Engineer: The target is a HAMP domain-containing histidine kinase from Chitinophagaceae, possibly just one domain of it: MKSIYFAHSSAPAPQLHVAGKAAPAVRCAKVSLHQLVSGLVQSLLPETIRRDNLVLNEIPRDLRVEADENMLAYVLWRLINGAIQSTQNECIRIEAIATDDRLIIRIKDVSTNFRHIISREYRQVLHVAEKLGGSINIENGKEYGMNAAFCISSSPVAA

The starting binder is a nanobody, numbered sequentially along its chain: QVQLVESGGGLVQAGGSLRLSCAVSGRSLSDFVMGWFRQAPGKEREFVAGIRGSGSRRYVADSAKGRFTISRDNAKNSVYLQMDSLKPEDTALYYCAAFELVGSNPRVTVADEGYWGQGTQVTVSS

In silico complex, binder last:
């Protein structure tokens, strides 16, 4: 299967590797979430610079989780790209909160335009999130914007 | 070893002013994007303002625009938050943070979480 590409980014999108690796339902690895997100944000530098956005990776450096890294990267790339595309001259903050049985990754202060920006691809993004045992919620609790929250059932792994 | 030490917090009446300071040791300010964050009881930590350690780029959250000013003094390796027209809802623990700049491009505005201070309390009485 061909890579899934975003029309609005010059950076290559992470590929969803489904073909040729049938059957193993979960390819969990210990993932440094900070390093993963740092790499995704670096792949989006041209667009971030063009829109004059500040992106802060607020994920603790020692937070590791067991998850399928390719699926995790796919969902996060789509959400981060959508946040960058929906904002101008703003600070986009990426944080993660881990509990005993859940990981919540939040992209804070996205524009209300975020939902429109990701709408074409949202169904597939949601589908992959569900394969990770998770969900995506776009939170409207702020006066000036929204948060995109990606929650998965996962335990943090000791560093 | 990088350390961040905040100071300047305290109790102030609504409408008043405070100036927070953040002294950075161990590395040059110019390596970072410096930020101020705050966390009120029962609320999430939120971004207040940020400044590149070199150049002129500054970022201010909408809740603070027109009231708070971020600045730096590279000779003292310090960052400041001038808070004016304070309101009771500004009451929070204020943290200084230093984020690693990603890449060598002088226009890069992407940063990784690096270092946090212990925080300084700001209490605004009504």
């Amino acid at each position: 299967m061909k890579s899934i590409y975003f029309a609005h980014s010059s950076a290559p999108a992470p590929q969803l590797h489904v073909a040729g690796k049938a059957a193993p339902a979960v390819r969990c690895a210990k993932v440094s979430l900070h390093q993963l997100v740092s790499g995704l944000v670096q792949s989006l530098l041209p667009e971030t610079i063009r829109r004059d956005n500040l992106v802060l990776n607020e994920i603790p450096r020692d937070l590791r989780v067991e998850a399928d890294e390719n699926m995790l990267a796919y969902v996060l790339w789509r959400l981060i790209n959508g946040a960058i595309q929906s904002t101008q001259n703003e600070c986009i903050r990426i944080e993660a909160i881990a509990t005993d049985d859940r990981l919540i990754i939040r992209i804070k202060d996205v524009s209300t335009n975020f939902r429109h920006i990701i709408s074409r691809e949202y169904r597939q993004v949601l589908h992959v999130a569900e394969k990770l045992g998770g969900s995506i919620n776009i939170e409207n609790g702020k006066e000036y914007g929204m948060n995109a929250a990606f929650c998965i059932s996962s335990s943090p792994v000791a560093a | 070893q990088v350390q961040l030490v905040e100071s300047g917090g305290g109790l102030v009446q609504a409408g008043g002013s405070l100036r927070l300071s953040c002294a950075v040791s161990g590395r040059s300010l110019s390596d970072f994007v410096m930020g101020w964050f705050r966390q009120a009881p029962g609320k999430e930590r939120e971004f207040v303002a940020g400044i590149r350690g070199s150049g002129s780029r500054r970022y201010v959250a909408d809740s603070a625009k027109g009231r708070f000013t971020i600045s730096r003094d590279n000779a003292k390796n310090s960052v400041y938050l001038q808070m004016d027209s304070l309101k009771p809802e500004d009451t929070a623990l204020y943290y200084c943070a230093a984020f690693e700049l990603v890449g060598s491009n002088p226009r890069v505005t992407v940063a990784d979480e690096g270092y946090w201070g212990q925080g300084t309390q700001v209490t605004v009485s009504s």

Analyst: All the structures and binding effects discussed here are computed, not measured.

Engineer: Determine whether predicted binding rises after F99->D in the binder's CDR3.

Analyst: No, it falls sharply. F99 rests against L56, on a target strand, and with aspartate the variant has no reliable docking position. Trading a hydrophobic ring for a short, charged group probably leaves that leucine without a suitable partner.

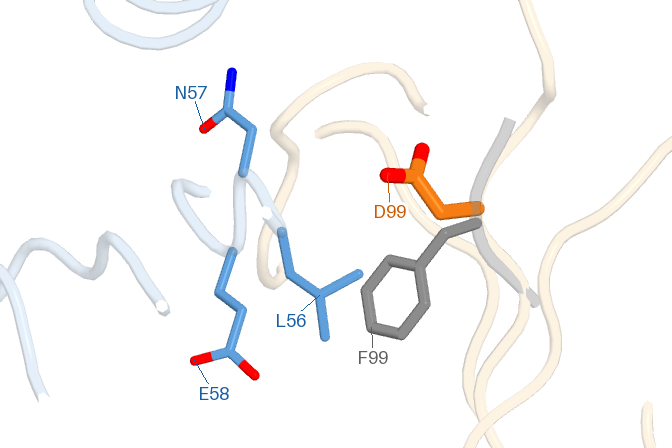
F99->D overlaid on the earlier pose near target L56, N57 and E58, with the old side chain gray, the new one orange and target residues blue. Here and below, any dashes link polar atoms that lie close in one sampled model; a bond that most other predictions lack is treated as absent in the text.

Engineer: Does F99->E make this a better binder?

Analyst: No, a much worse one in the predictions, again without a dependable pose. Glutamate reaches farther than aspartate, but it would still put a charge beside the target's L56, and the target's acidic E58 is nearby.

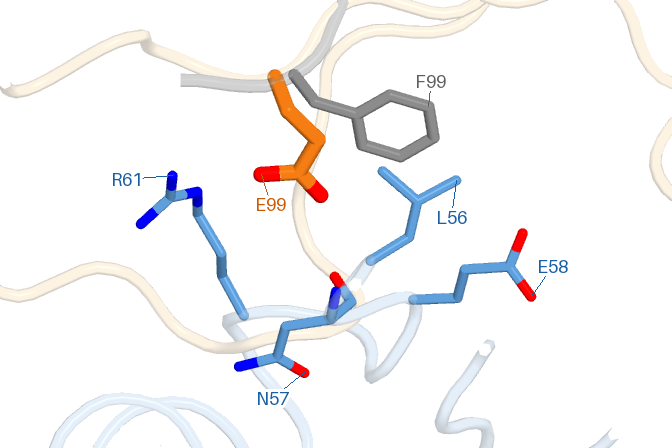
F99->E overlaid on the earlier pose near target L56, N57, E58 and R61.

Engineer: Do Y59->R in CDR2, with T109->R and D112->S in CDR3, weaken or strengthen the grip?

Analyst: They greatly weaken the predicted grip. In the working design, Y59 lies against the target's L54, T109 hydrogen-bonds to the backbone of target N53 and V55, and D112 touches target H34. The variant cannot be placed with confidence. Arginines may suit this partly hydrophobic surface poorly, but no single replacement can be blamed.

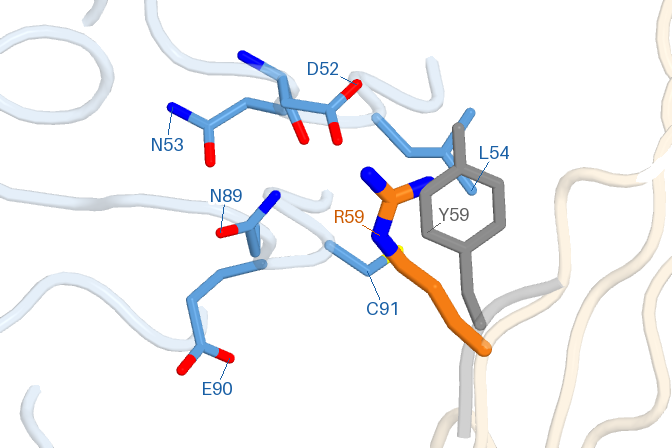
Y59->R overlaid on the earlier pose near target D52, L54, N89 and E90.

Engineer: Any binding benefit from Y59->N and F99->V, plus E113->F in CDR3?

Analyst: None. They are a large predicted liability, and the docking becomes uncertain. The aromatic rings covering the target's L54 and L56 both give way to smaller groups. Phenylalanine also adds bulk where the binder's E113 makes backbone hydrogen bonds with target N57 and R61. Any of these could matter.

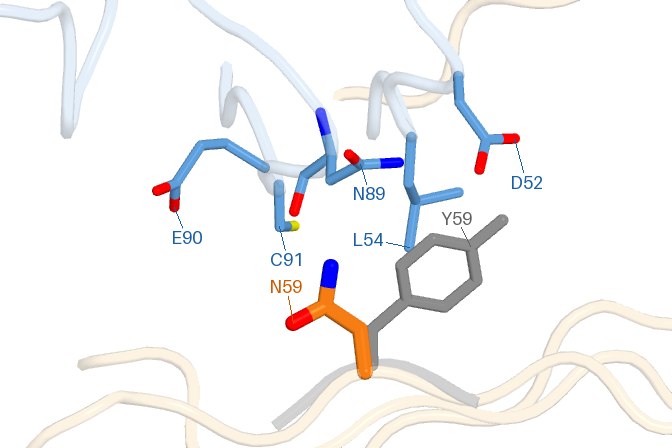
Y59->N overlaid on the earlier pose near target L54, N89 and E90.

Engineer: Determine whether binding rises after V33->R in CDR1, Y59->H and E100->Q in CDR3.

Analyst: No, predicted binding drops steeply, with no convincing placement on the target. The binder's V33 and Y59 both contact target L54, while its E100 only grazes target R61. More polar surroundings for L54 are a plausible cause, though the effects are not separated.

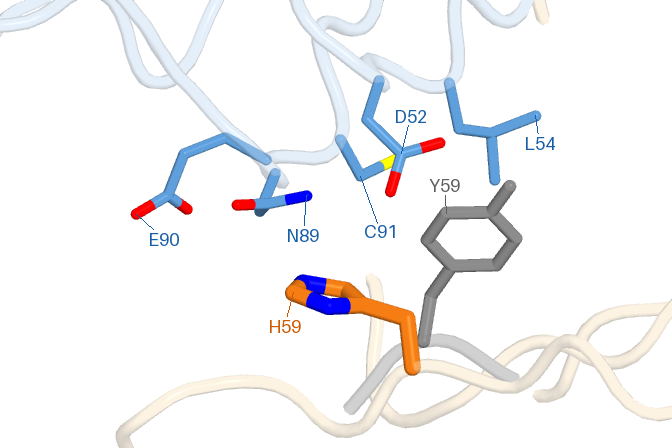
Y59->H overlaid on the earlier pose near target D52, L54 and N89.

Engineer: Does F99->S alone make a better binder?

Analyst: No, it is predicted to be far worse, and no trustworthy pose emerges. Serine is neutral, so charge cannot be the whole explanation at this position. What the single replacements share is the loss of a large hydrophobic surface against the target's L56.

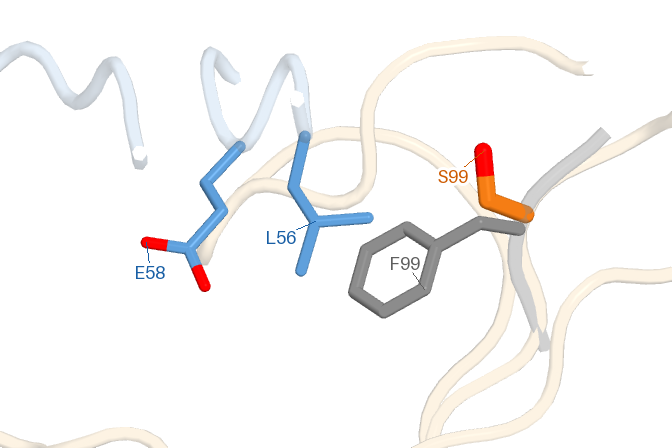
F99->S overlaid on the earlier pose near target L56 and E58.

Engineer: Is the grip weaker or stronger with V33->A, R57->G in CDR2, Y59->S and E100->W?

Analyst: Weaker, the predictions say, and the binding position is unresolved. Alanine and serine offer less cover for the target's L54, and glycine cannot make the binder R57's salt bridge to target D52. Tryptophan, at a position with little contact before, evidently does not rescue the combination.

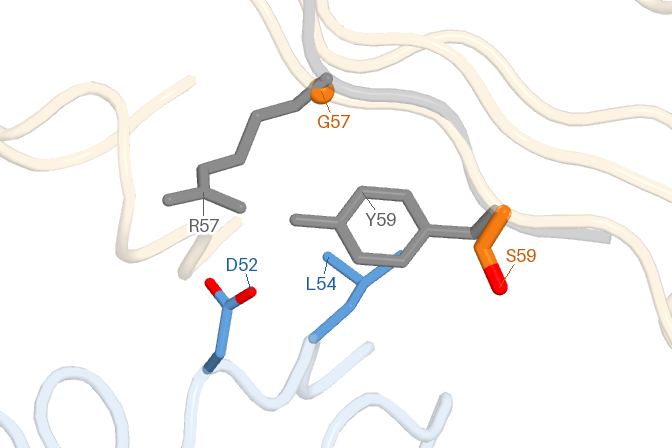
Y59->S and R57->G overlaid on the earlier pose near target D52 and L54.

Engineer: Any binding benefit from V110->W in CDR3?

Analyst: None, it is a predicted liability. The binder's V110 nestles against V41 and L45 on a target helix, and with tryptophan there is no firm pose. The patch is hydrophobic, but it probably lacks room for such a large ring system.

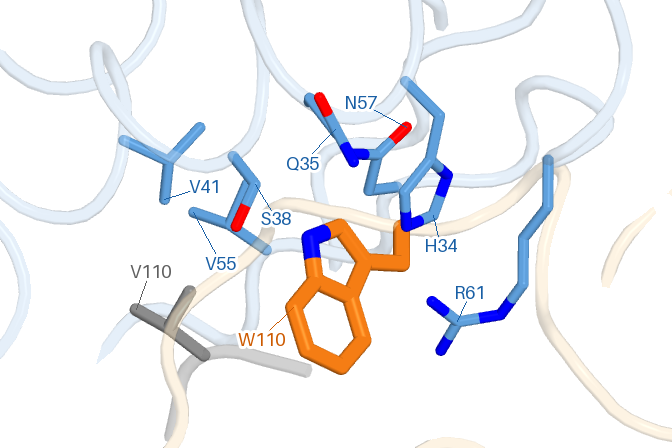
V110->W overlaid on the earlier pose near target H34, S38, V41 and V55.

Engineer: Determine whether binding rises after S54->D and R57->K in CDR2, with T109->P and E113->A.

Analyst: Yes, predicted binding rises, and this becomes the working design. P109 gives up threonine's hydrogen bond to target N53 but keeps the backbone bond to V55, and its nonpolar ring meets L45, T48 and I49 on the target helix. K57 preserves the salt bridge to target D52 and adds a hydrogen bond to N89. A113 retains the backbone bond to target N57 and contacts E58, perhaps more comfortably than another acid would. The binder's D54 makes no lasting contact.

Elsewhere, binder Y59 gains contact with target N89 and E90, and binder S63 with target Y144, while binder R45 loses its bond to target R93. The credit belongs to the whole set.

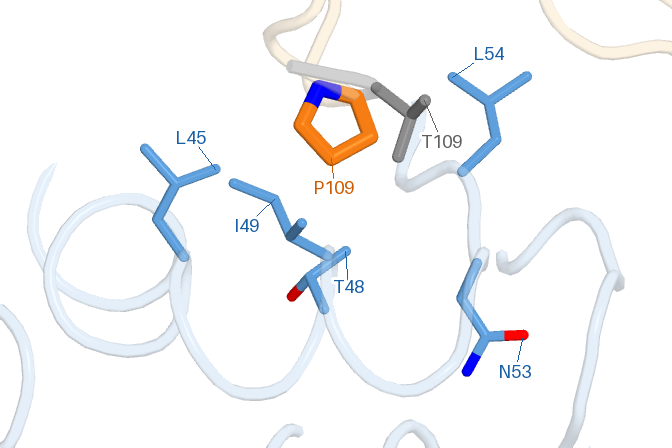
T109->P near target L45, T48, I49, N53 and L54.

Engineer: Do V33->P, R58->H in CDR2, P109->E and D112->Y make it a better binder?

Analyst: No, a far worse one by prediction, with no settled docking. Glutamate would bring charge to the target's L45 and I49, and tyrosine cannot keep the salt bridge D112 now makes with target R61. Proline could distort the binder's backbone beside target L54. Binder R58 only brushes target N89, but its role is not isolated either.

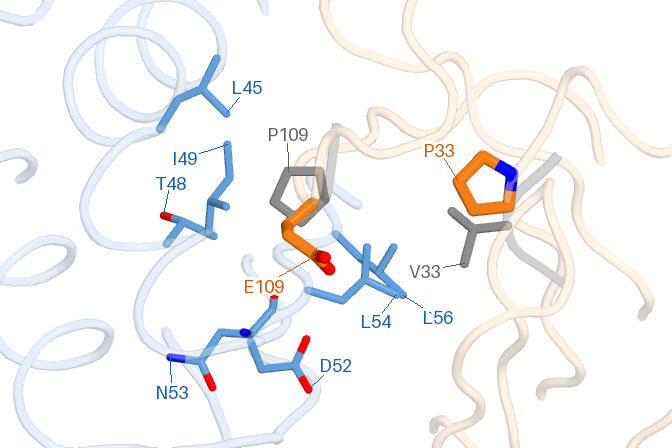
P109->E and V33->P near target L45, I49, L54 and L56.

Engineer: Do R58->S, Y59->I, F99->V and D112->G weaken or strengthen the grip?

Analyst: They weaken the modelled grip greatly and leave the pose in doubt. Y59 spans the target's N53, L54, N89 and E90, and F99 covers L56 and E58. Isoleucine and valine are hydrophobic but may lack the rings' reach. Glycine also removes the side chain that meets target H34 and R61, so the cause is unclear.

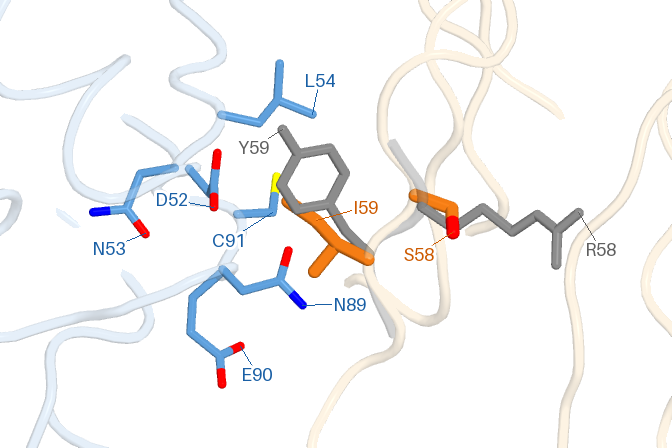
Y59->I and R58->S overlaid on the earlier pose near target N53, L54, N89 and E90.

Engineer: Any binding benefit from Y59->H by itself?

Analyst: None, predicted binding is worse. Histidine still touches the target's L54 and hydrogen-bonds to N89, and the bond from binder R45 to target R93 returns. However, the packing against target N53, N89 and E90 is gone. Tyrosine's broader coverage seems to be worth more than the new polar contacts.

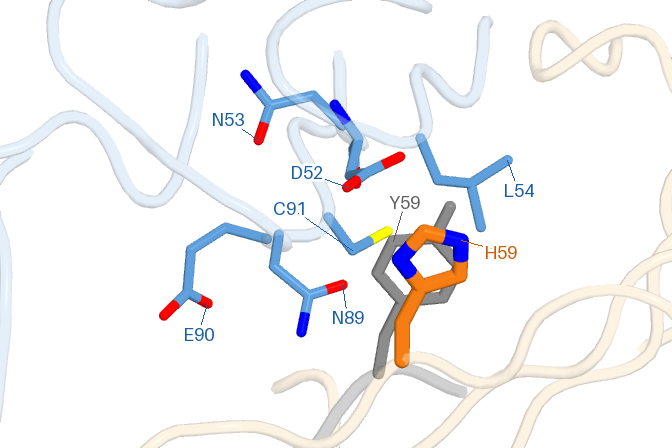
Y59->H near target N53, L54, N89 and E90.

Engineer: Determine whether binding rises after F99->M, V102->T and V110->R, all in CDR3.

Analyst: No, it is computed to fall a long way, and no credible pose remains. Flexible methionine replaces the ring on target L56, threonine adds polarity beside target Q42, and arginine brings bulk and charge toward target V41. Crowding at binder position 110 would fit the tryptophan result, but this variant cannot establish it.

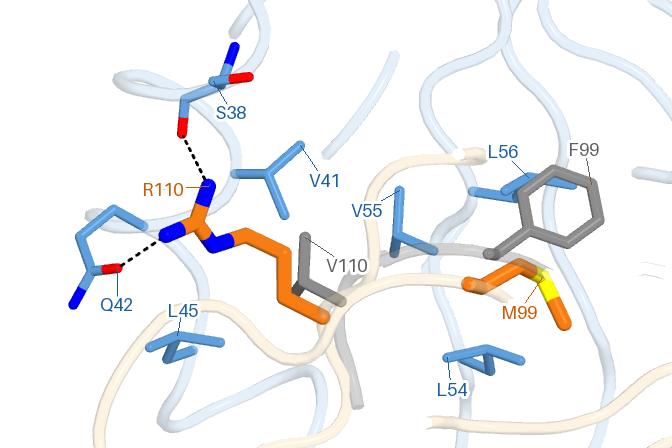
V110->R and F99->M near target V41, Q42, L45 and L56.

Engineer: Does R52->L in CDR2 make a better binder?

Analyst: Yes, a much better one in the predictions, and it becomes the working design. The arginine only skims target D52 and N53, and the leucine lightly touches target L54. Binder P109 gains contact with L54 and loses T48, while binder Y59 leaves target N89 and E90. These small shifts do not explain so large a gain. Possibly leucine spares the cost of partly burying a charge near L54.

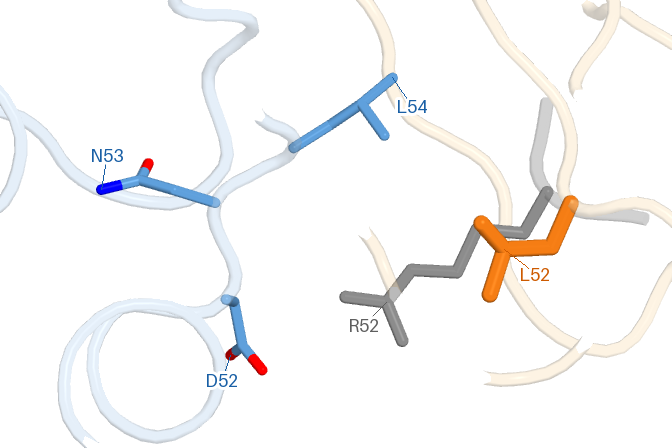
R52->L near target D52, N53 and L54.

Engineer: Is the grip weakened or strengthened by L52->N, P109->S and A113->P?

Analyst: Greatly weakened, as modelled. The binder's N52 makes no stable contact. S109 loses proline's packing on target L45, I49 and L54, along with the backbone bond to V55. P113 touches target H34, N57 and E58 but loses the backbone bond to N57, as expected of a residue with no amide hydrogen. Together they appear to loosen both the hydrophobic contact and the pairing with the target strand.

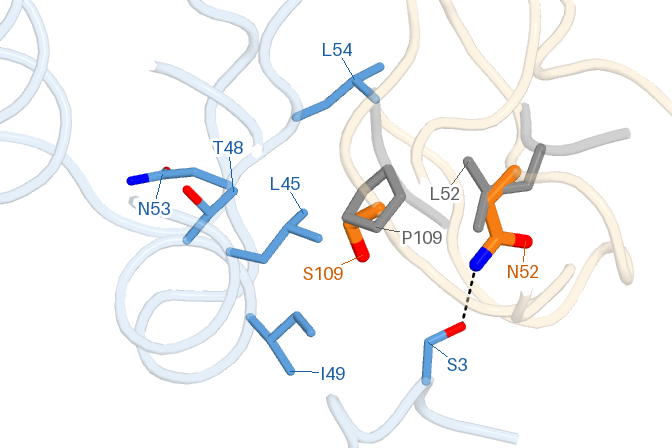
P109->S and L52->N near target L45, I49, N53 and L54.

Engineer: Any binding benefit from R58->T, G103->T in CDR3 and V110->S?

Analyst: Yes, a predicted benefit, so these enter the working design. T58, like the arginine, only brushes target N89, and position 103 still makes no persistent contact. S110 trades valine's packing on target V41 for light touches on V41, L45, L54 and V55. Binder D112 gains a hydrogen bond to target H34, while binder P109 loses L45. A smaller residue at 110 may let the loop settle differently, but the contacts do not identify which replacement helps.

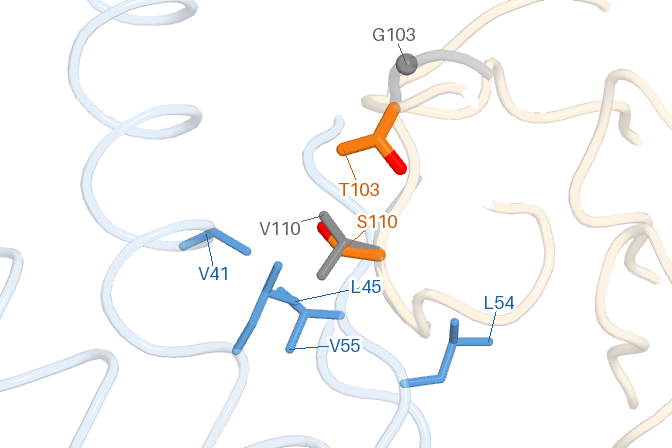
V110->S and G103->T near target V41, L45, L54 and V55.

Engineer: Determine whether binding rises after D112->T.

Analyst: No, it stays about flat in the predictions, and the working design keeps aspartate. Threonine preserves the packing and hydrogen bond with target H34, and adds contact with target N57, including a bond to its backbone. A negative charge therefore seems unnecessary here.

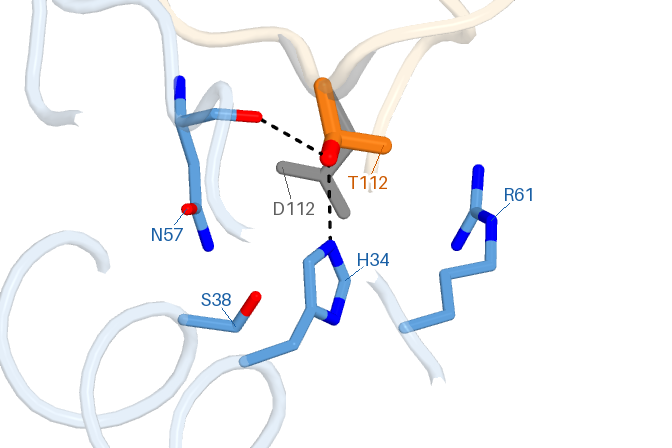
D112->T near target H34, S38, N57 and R61.

Engineer: Do T58->S, D112->S and A113->D make a better binder?

Analyst: No, a worse one is predicted. S58 drifts from target N89, and S112 loses its hold on target H34. D113 loses the backbone bonds to target N57 and R61 and the packing on E58, whose charge may repel it. Binder K65 gains a salt bridge to target E90 and binder S63 touches target Y144, but binder R45 loses its bond to target R93. The gains apparently do not offset the looser CDR3.

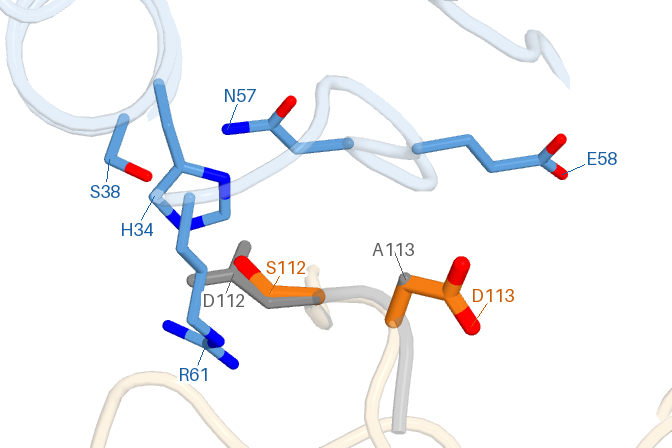
D112->S and A113->D near target H34, N57, E58 and R61.

Engineer: Which design comes out best overall?

Analyst: The one carrying R52->L, S54->D, R57->K, R58->T, G103->T, T109->P, V110->S and E113->A. It has a confidently modelled interface and is predicted to bind far better than the starting nanobody.

Its sequence is: QVQLVESGGGLVQAGGSLRLSCAVSGRSLSDFVMGWFRQAPGKEREFVAGILGDGSKTYVADSAKGRFTISRDNAKNSVYLQMDSLKPEDTALYYCAAFELVTSNPRVPSADAGYWGQGTQVTVSS

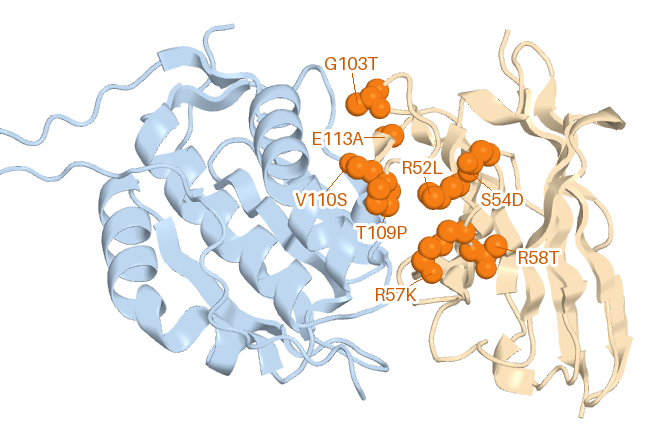
The final complex, with the target pale blue, the binder pale orange and side chains that differ from the start as orange spheres.

Engineer: What does this target want from a binder?

Analyst: The predictions favor backbone pairing between binder P109, A111 and A113 and the target strand at V55 and N57, with hydrophobic cover around it. On the binder, that means F99 over target L56, V33 and Y59 around target L54, leucine at 52, and V108 and P109 against target L45 and I49. At the edges, they favor a small polar residue, aspartate or threonine, at binder 112 to meet target H34, and are compatible with binder K57 beside target D52 and N89. Binder framework residues F37, R45 and F47 add contacts with target R93 and C91.

The predictions argue against losing the rings at binder 59 or 99, and against bulk at 110. More tentatively, since the evidence comes from combined replacements, they disfavor charge at 33 or 109, and proline or an acid at 113.